A binding site made largely of loops poses a mixed chemical problem: a partner has to cover exposed nonpolar side chains while accommodating the backbone groups and charges between them. The DUF6966 domain-containing protein of Cysteiniphilum marinum presented such a surface to a helical minibinder of 90 residues. All structures here were modeled, and every effect on binding should be read as a prediction drawn from them.

Target sequence: MKLNIEQISILESYIHEIIKLLKKYNEYNYLIVFDKAIQSEINIDTISNILSLYWGGMASFNDLILQNNYSMDKEDNNKLSSLRSSIYNICCTLISKS

Starting binder: PEELHRRILKALKESRNLRFSGRGSDRDFAEVAEELARIARELYAEGLISRERAEDVLSNLRSYARGDREGLERAIRQFVEIAMELFDML

Backbone model:
């Protein structure tokens, strides 16, 4: 399986950013997946594990709202939305070209 | 509208915690569904969502009460959208 190196580098950049955001809000259930993803070379299993977060029903990553004491930050939630979408798209692209 | 927004965020967080804990009982999820139904009715009463939207959410929650577990999942997604819209208003 051949993965595009430039796209992997971009994905790693997004993962580093989303880790910072998830740590800020103590979202450990999603954080552990992203932490694992950057501890070794990103391969098809890594991408599959990330994508599995998007299909989880009531605890789907798509349904996450960042909040502290039932209060939201607009900038942080906009950043989450952007990163979440970018990570999904690049993971799908990587798999489709494999 | 700020109080209703806070109640939505609380219900959404509770549903996520129940799912991740693996220890959420059917009663625990039913309580979340009942709170979401109350919130939907209050949102409509305050003019924050349309009648059609409120009916759609309540229909999903009734479906859940009748045994369609995906009903609650659909309602949760609807409330994520509502929470983001209310947040933009506030």
């Amino acid at each position: 399986m051949k993965l595009n190196i430039e796209q992997i580098s971009i994905l790693e950049s997004y993962i580093h950013e989303i880790i910072k955001l998830l740590k800020k809000y103590n979202e450990y259930n999603y954080l552990i997946v992203f932490d694992k993803a950057i501890q070794s070379e990103i391969n098809i299993d890594t991408i599959s594990n990330i994508l599995s977060l998007y299909w989880g029903g009531m605890a789907s990553f798509n349904d996450l709202i960042l909040q502290n004491n039932y209060s939201m930050d607009k900038e942080d939630n906009n950043k989450l939305s952007s990163l979440r979408s970018s990570i999904y798209n690049i993971c799908c692209t990587l798999i489709s070209k494999s | 509208p700020e109080e209703l927004h806070r109640r939505i965020l609380k219900a959404l967080k509770e549903s996520r915690n129940l799912r991740f804990s693996g220890r959420g009982s059917d009663r625990d999820f039913a309580e979340v569904a009942e709170e979401l139904a109350r919130i939907a009715r209050e949102l409509y009463a305050e003019g924050l969502i349309s009648r059609e939207r409120a009916e759609d959410v309540l229909s999903n929650l009734r479906s859940y009460a009748r045994g369609d577990r995906e009903g609650l999942e659909r309602a949760i997604r609807q409330f994520v959208e509502i929470a983001m819209e209310l947040f933009d208003m506030l």

At the start, the binder's first helix laid L9 against target I65, Y70 and M72, and F20 against target N29, Y30 and A59. Its fourth helix ran from target M58 past D63 and I65 to K74. This design began as the current lead, the best so far, on which each step was made and against which it was judged.

The first step combined K10I and L72Y, and the variant ranked lower. Binder K10 had rested against target Y70, and binder L72 against target M58. The variant could not be placed reliably on the target, so neither the branched isoleucine nor the bulkier tyrosine could be singled out as the cause.

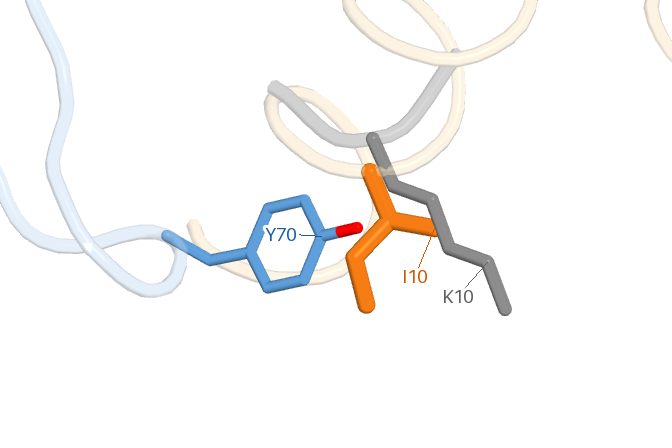
K10I beside target Y70, with the old side chain in gray, the new one in orange and the target in blue. Here and below, any dashes link polar atoms that lie close in one sampled model; the text follows the consensus of the predictions, so the two can differ.

R16V, in the first helix, ranked far lower. The arginine had formed a salt bridge with target E27 and lain against Y30 and L64, and no dependable binding geometry emerged with valine. A short, β-branched side chain unable to form hydrogen bonds was plausibly a poor match for this partly polar spot.

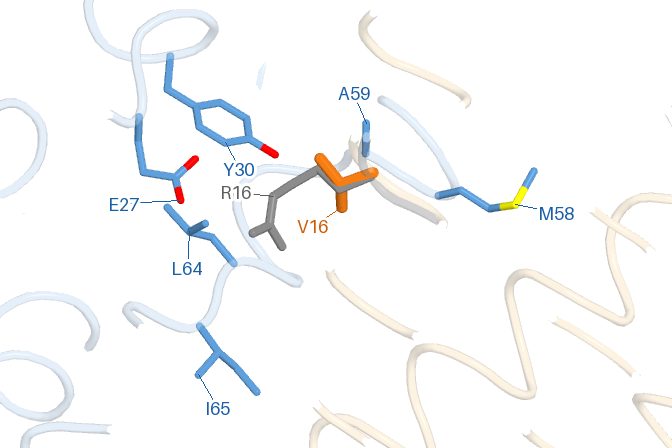
R16V laid onto the earlier design's pose, near target E27, Y30 and L64.

Pairing R16A with F87T gave a design that ranked lower. Alanine gave up the arginine's contacts and only grazed target A59, while threonine in the fourth helix kept the phenylalanine's contacts with target M72 and K74 but lost D73. Nearby, binder K13 and F20 lost contacts as R19 and M84 gained others. Both replacements shortened an interface side chain, and either may have carried the cost.

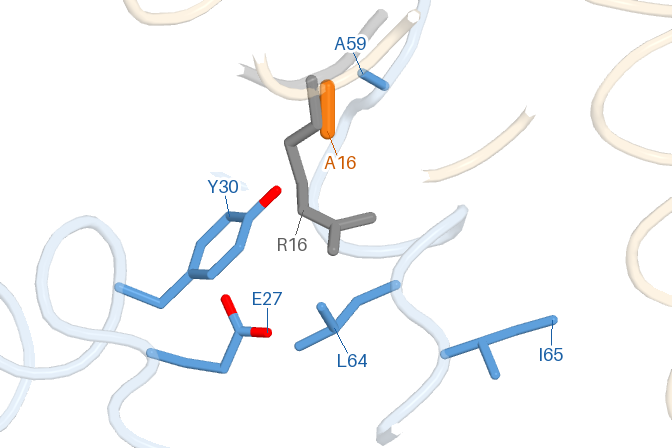
R16A among target E27, Y30, A59 and L64.

With L9T and M84V together, the design ranked far lower. Binder L9 and M84 had converged from separate helices on target I65 and M72, and L9 had also touched Y70 and made a backbone hydrogen bond to Q67. The variant's placement was uncertain. Shrinking both residues, and making one polar, probably undermined a shared hydrophobic cluster.

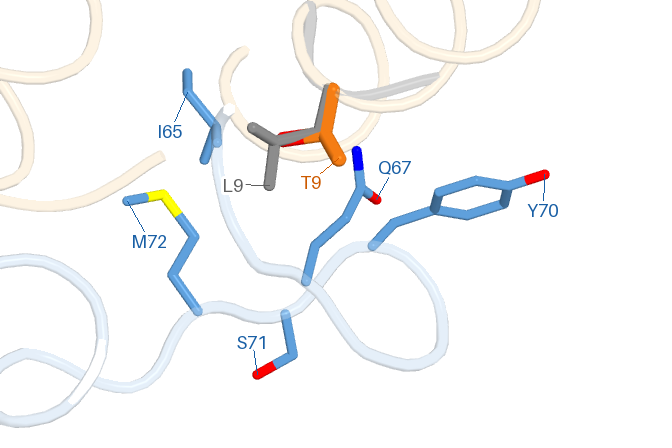
L9T laid onto the earlier design's pose, with target I65, Q67, Y70 and M72.

F20I with F87V left the ranking about where it was. Isoleucine merely brushed target N29, where the ring had covered N29, Y30 and A59. Valine held target M72 and K74 without reaching D73, and binder M84 picked up target N77. Neither aromatic ring seemed indispensable when a nonpolar residue took its place, but the pair was not retained.

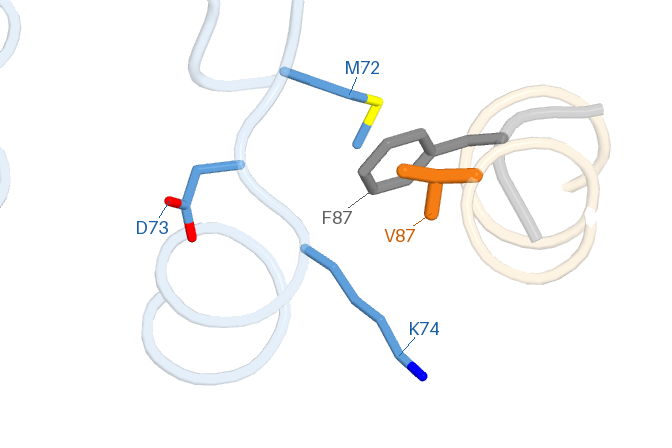
F87V beside target M72, D73 and K74.

The next step, K13E with F20L, ranked lower. Binder K13 had leaned on target Q67, and F20 on the patch around Y30, but the variant yielded no trustworthy arrangement to compare. Since isoleucine had been tolerated at position 20, suspicion fell on the charge reversal, which may have repelled target E27, although leucine's different shape could also have mattered.

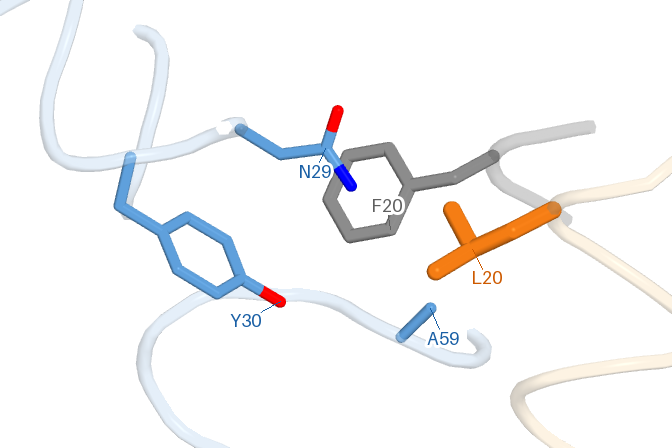
F20L beside target N29, Y30 and A59.

K10F on its own also ranked lower. The lysine had lain against target Y70, and although phenylalanine might in principle stack on tyrosine, no well-defined complex was predicted. Together with the earlier isoleucine variant, this hinted that the position suited a flexible chain with a charged tip better than a purely hydrophobic one.

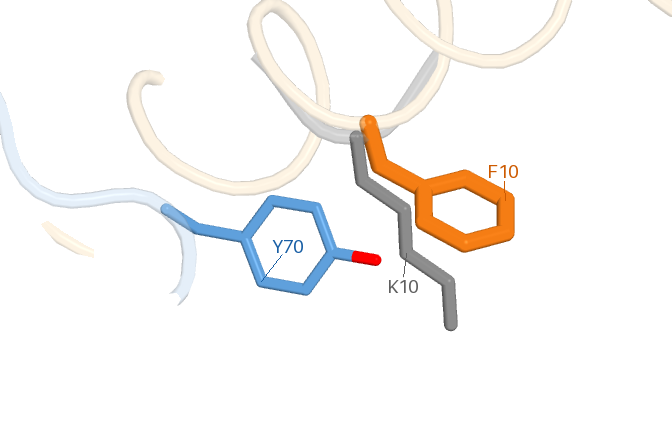
K10F next to target Y70.

A far lower ranking followed L12A and L72I. Binder L12 had made only glancing contact with target I65, while L72 had pressed on target M58, and the variant had no reliable placement. These modest contacts did not explain so large a drop, which may also have involved the binder's internal packing.

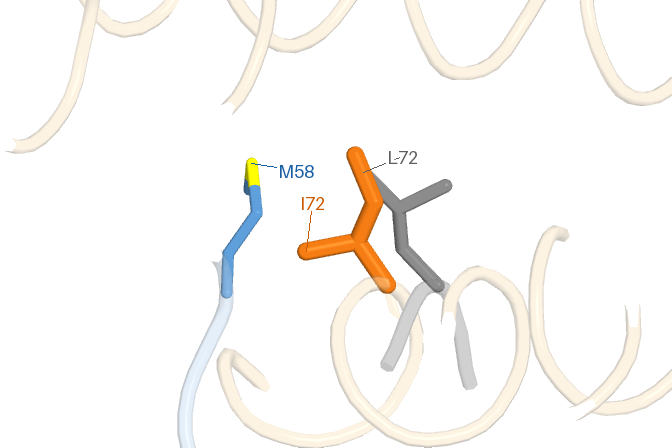
L72I next to target M58.

K13Q and E73D together made little difference to the ranking. Glutamine skimmed target Q67 and Y70, where lysine had sat more firmly on Q67. Aspartate stayed against target G57 and exchanged the glutamate's packing on M58 for a hydrogen bond to its backbone. Both positions appeared to accept mild polar changes, and the starting design remained the current lead.

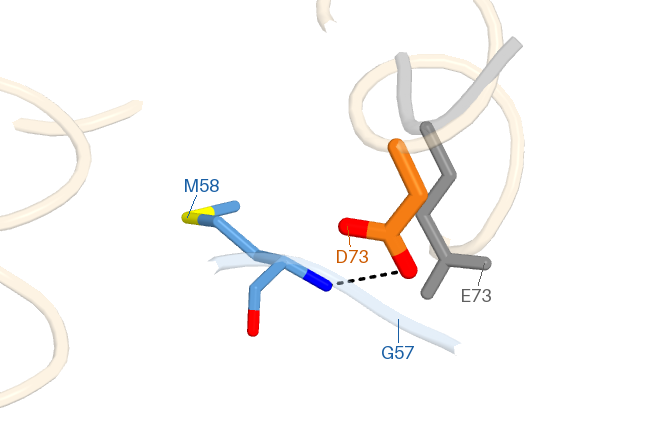
E73D beside target G57 and M58.

The single replacement R16Q ranked far higher and became the current lead. In place of the salt bridge to target E27, glutamine made hydrogen bonds to Y30 and to the backbone of A59 and S60, while fitting against A59 and L64. Binder K13 left target Q67 to pair with E27, binder R19 gained a hydrogen bond to the backbone of target M58, and binder F20 lost touch with A59. An amide both donates and accepts hydrogen bonds, which probably let it satisfy the loop as valine and alanine could not. Their poor showing was therefore unlikely to reflect the missing charge alone.

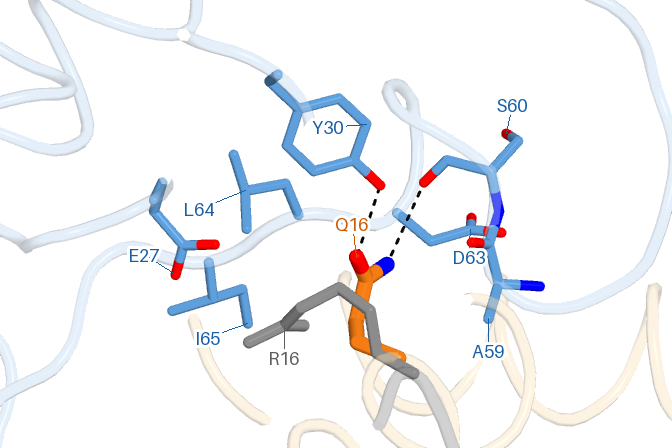
R16Q among target E27, Y30, A59, S60 and L64.

On this background, E73V ranked about the same and was set aside. Valine lay against target G57 and M58 just as glutamate had, suggesting that the carboxylate contributed little there.

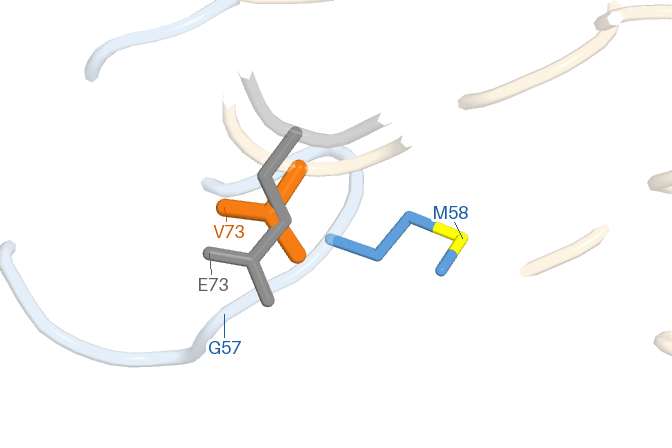
E73V beside target G57 and M58.

R19A with R77S ranked higher, and both were carried forward. In the first helix, alanine gave up the arginine's hydrogen bond to the target M58 backbone and its contact with A59, settling directly against M58. In the fourth, serine replaced a salt bridge to target D63 with a hydrogen bond. Binder Q16 released Y30 and A59 and bonded to target E27, while binder K13 and F20 recovered Q67 and A59, respectively. Removing two long, flexible side chains may have let the helices seat more comfortably, though the contributions could not be separated.

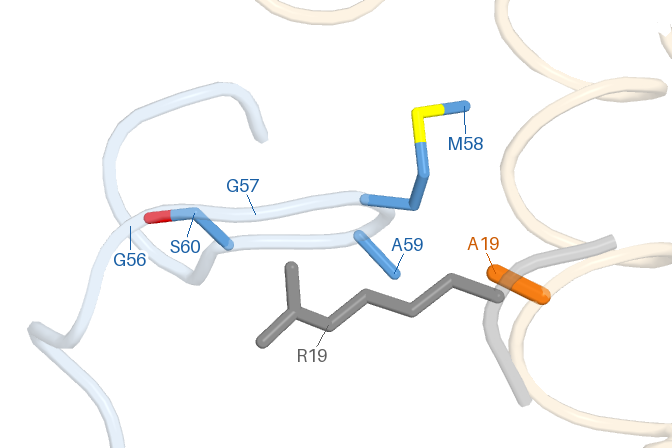
R19A along the target segment from G56 to S60, including M58.

L9Y ranked far lower than the current lead. The leucine had been enclosed by target I65, Y70, S71 and M72, with its backbone bonded to Q67, and with tyrosine no convincing complex remained. The large phenolic ring probably overfilled the pocket. Alongside the earlier threonine variant, this pointed to a need for a nonpolar residue close to leucine in size.

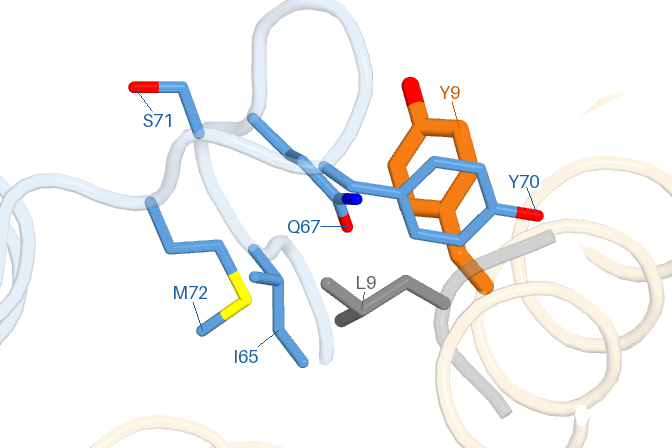
L9Y among target I65, Q67, Y70, S71 and M72.

E73V returned in combination with M84H, and this design ranked higher, becoming the current lead. Valine again preserved the contacts with target G57 and M58. Histidine kept the methionine's contact with target I65 but lost M72. The earlier neutrality of E73V pointed toward histidine or the combination, although that comparison had used a different lead. The contacts themselves offered no clear reason for the gain.

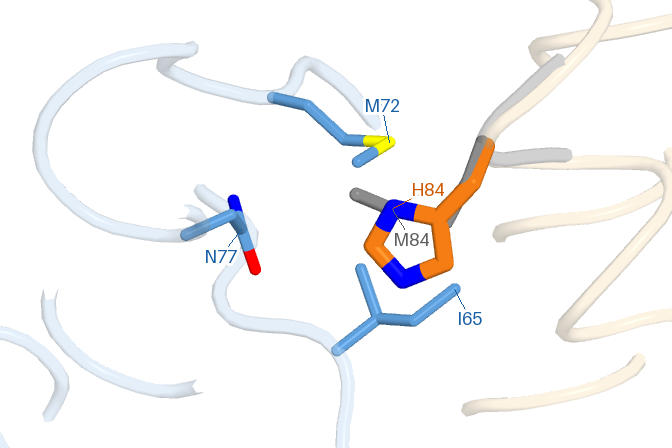
M84H near target I65, M72 and N77.

Introducing F20Q and L72A sent the ranking far lower. Glutamine formed hydrogen bonds to target N29 and Y30 but lost the ring's packing against Y30 and A59, and alanine still reached target M58 with much less surface to offer. Binder A19 lost M58 and binder S77 lost its bond to D63, which binder I76 now touched. The new hydrogen bonds apparently did not make up for the nonpolar cover removed at one or both positions.

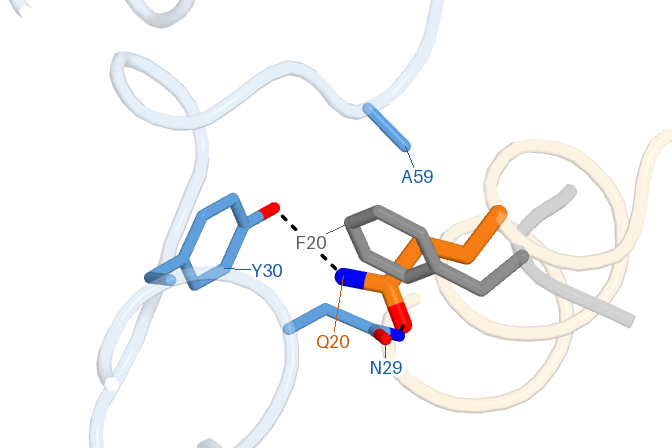
F20Q beside target N29, Y30 and A59.

Y44E, in the binder's second helix, ranked roughly level with the current lead and was not kept. Neither side chain made lasting contact with the target, which probably explained why so large a chemical change mattered so little.

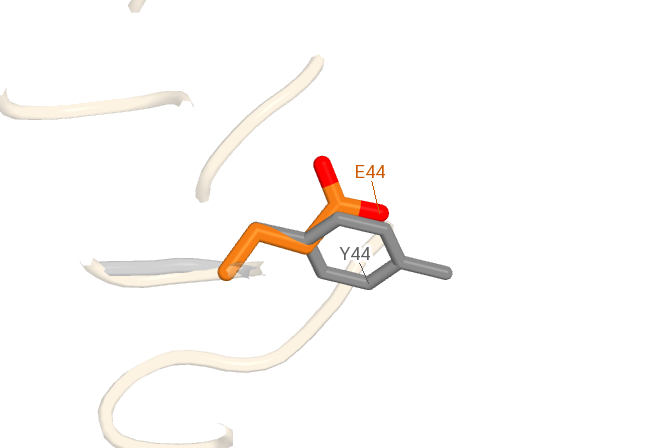
Y44E, with no target residue close enough to be drawn.

V80M, in the fourth helix, ranked lower. Methionine touched the same target residues as valine, D63 and I65, so the contacts alone did not account for the loss. The longer chain may have been harder to accommodate in a space that valine already filled.

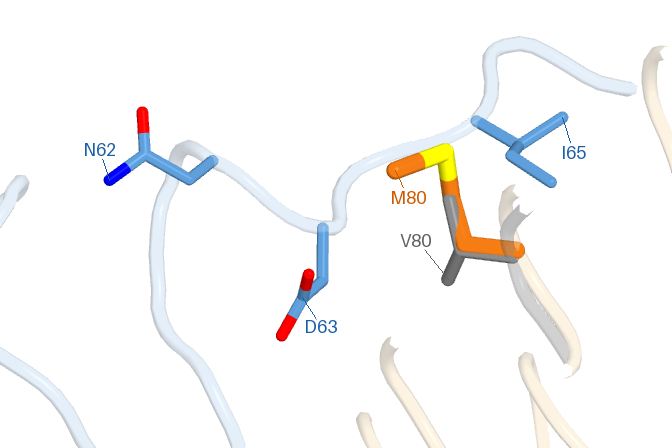
V80M beside target N62, D63 and I65.

The best design overall carried R16Q, R19A, E73V, R77S and M84H. It ranked far higher than the start, and its confidently predicted interface also included binder I76 against target M58 and a salt bridge from binder D88 to target K74.

Final binder: PEELHRRILKALKESQNLAFSGRGSDRDFAEVAEELARIARELYAEGLISRERAEDVLSNLRSYARGDREGLVRAISQFVEIAHELFDML

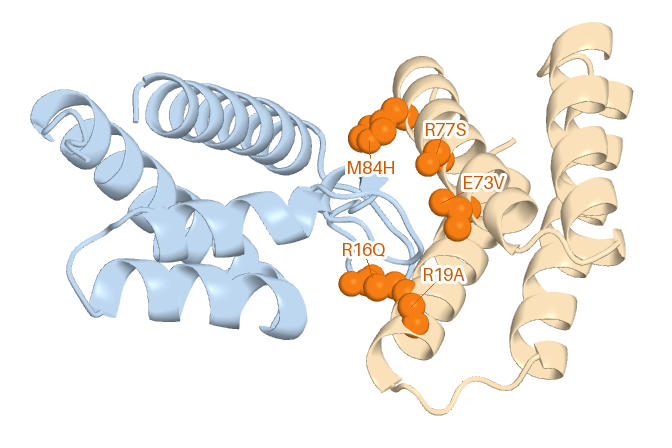
The final complex, with the target in pale blue, the binder in pale orange and the side chains that differ from the start as orange spheres.

For this target, the predictions favored closely sized nonpolar contacts surrounded by compact polar groups. Binder L9 filled the pocket formed by target I65, Y70 and M72, a small V80 lay over D63 and I65, and binder F29, L72 and I76 gathered around target M58. Position 20 appeared to need a hydrophobic side chain near target N29 and Y30, though not necessarily an aromatic one. The clearest gain came from glutamine at position 16, with binder K13 supplying the charge opposite target E27. Small residues at 19 and 77 were favored as a pair, as was histidine at 84 alongside valine at the tolerant position 73. The predictions argued against tyrosine at 9, hydrophobic residues at 10, short nonpolar residues at 16 and methionine at 80, and, less certainly because the replacements came in pairs, against a negative charge at 13 or giving up the leucines at 12 and 72.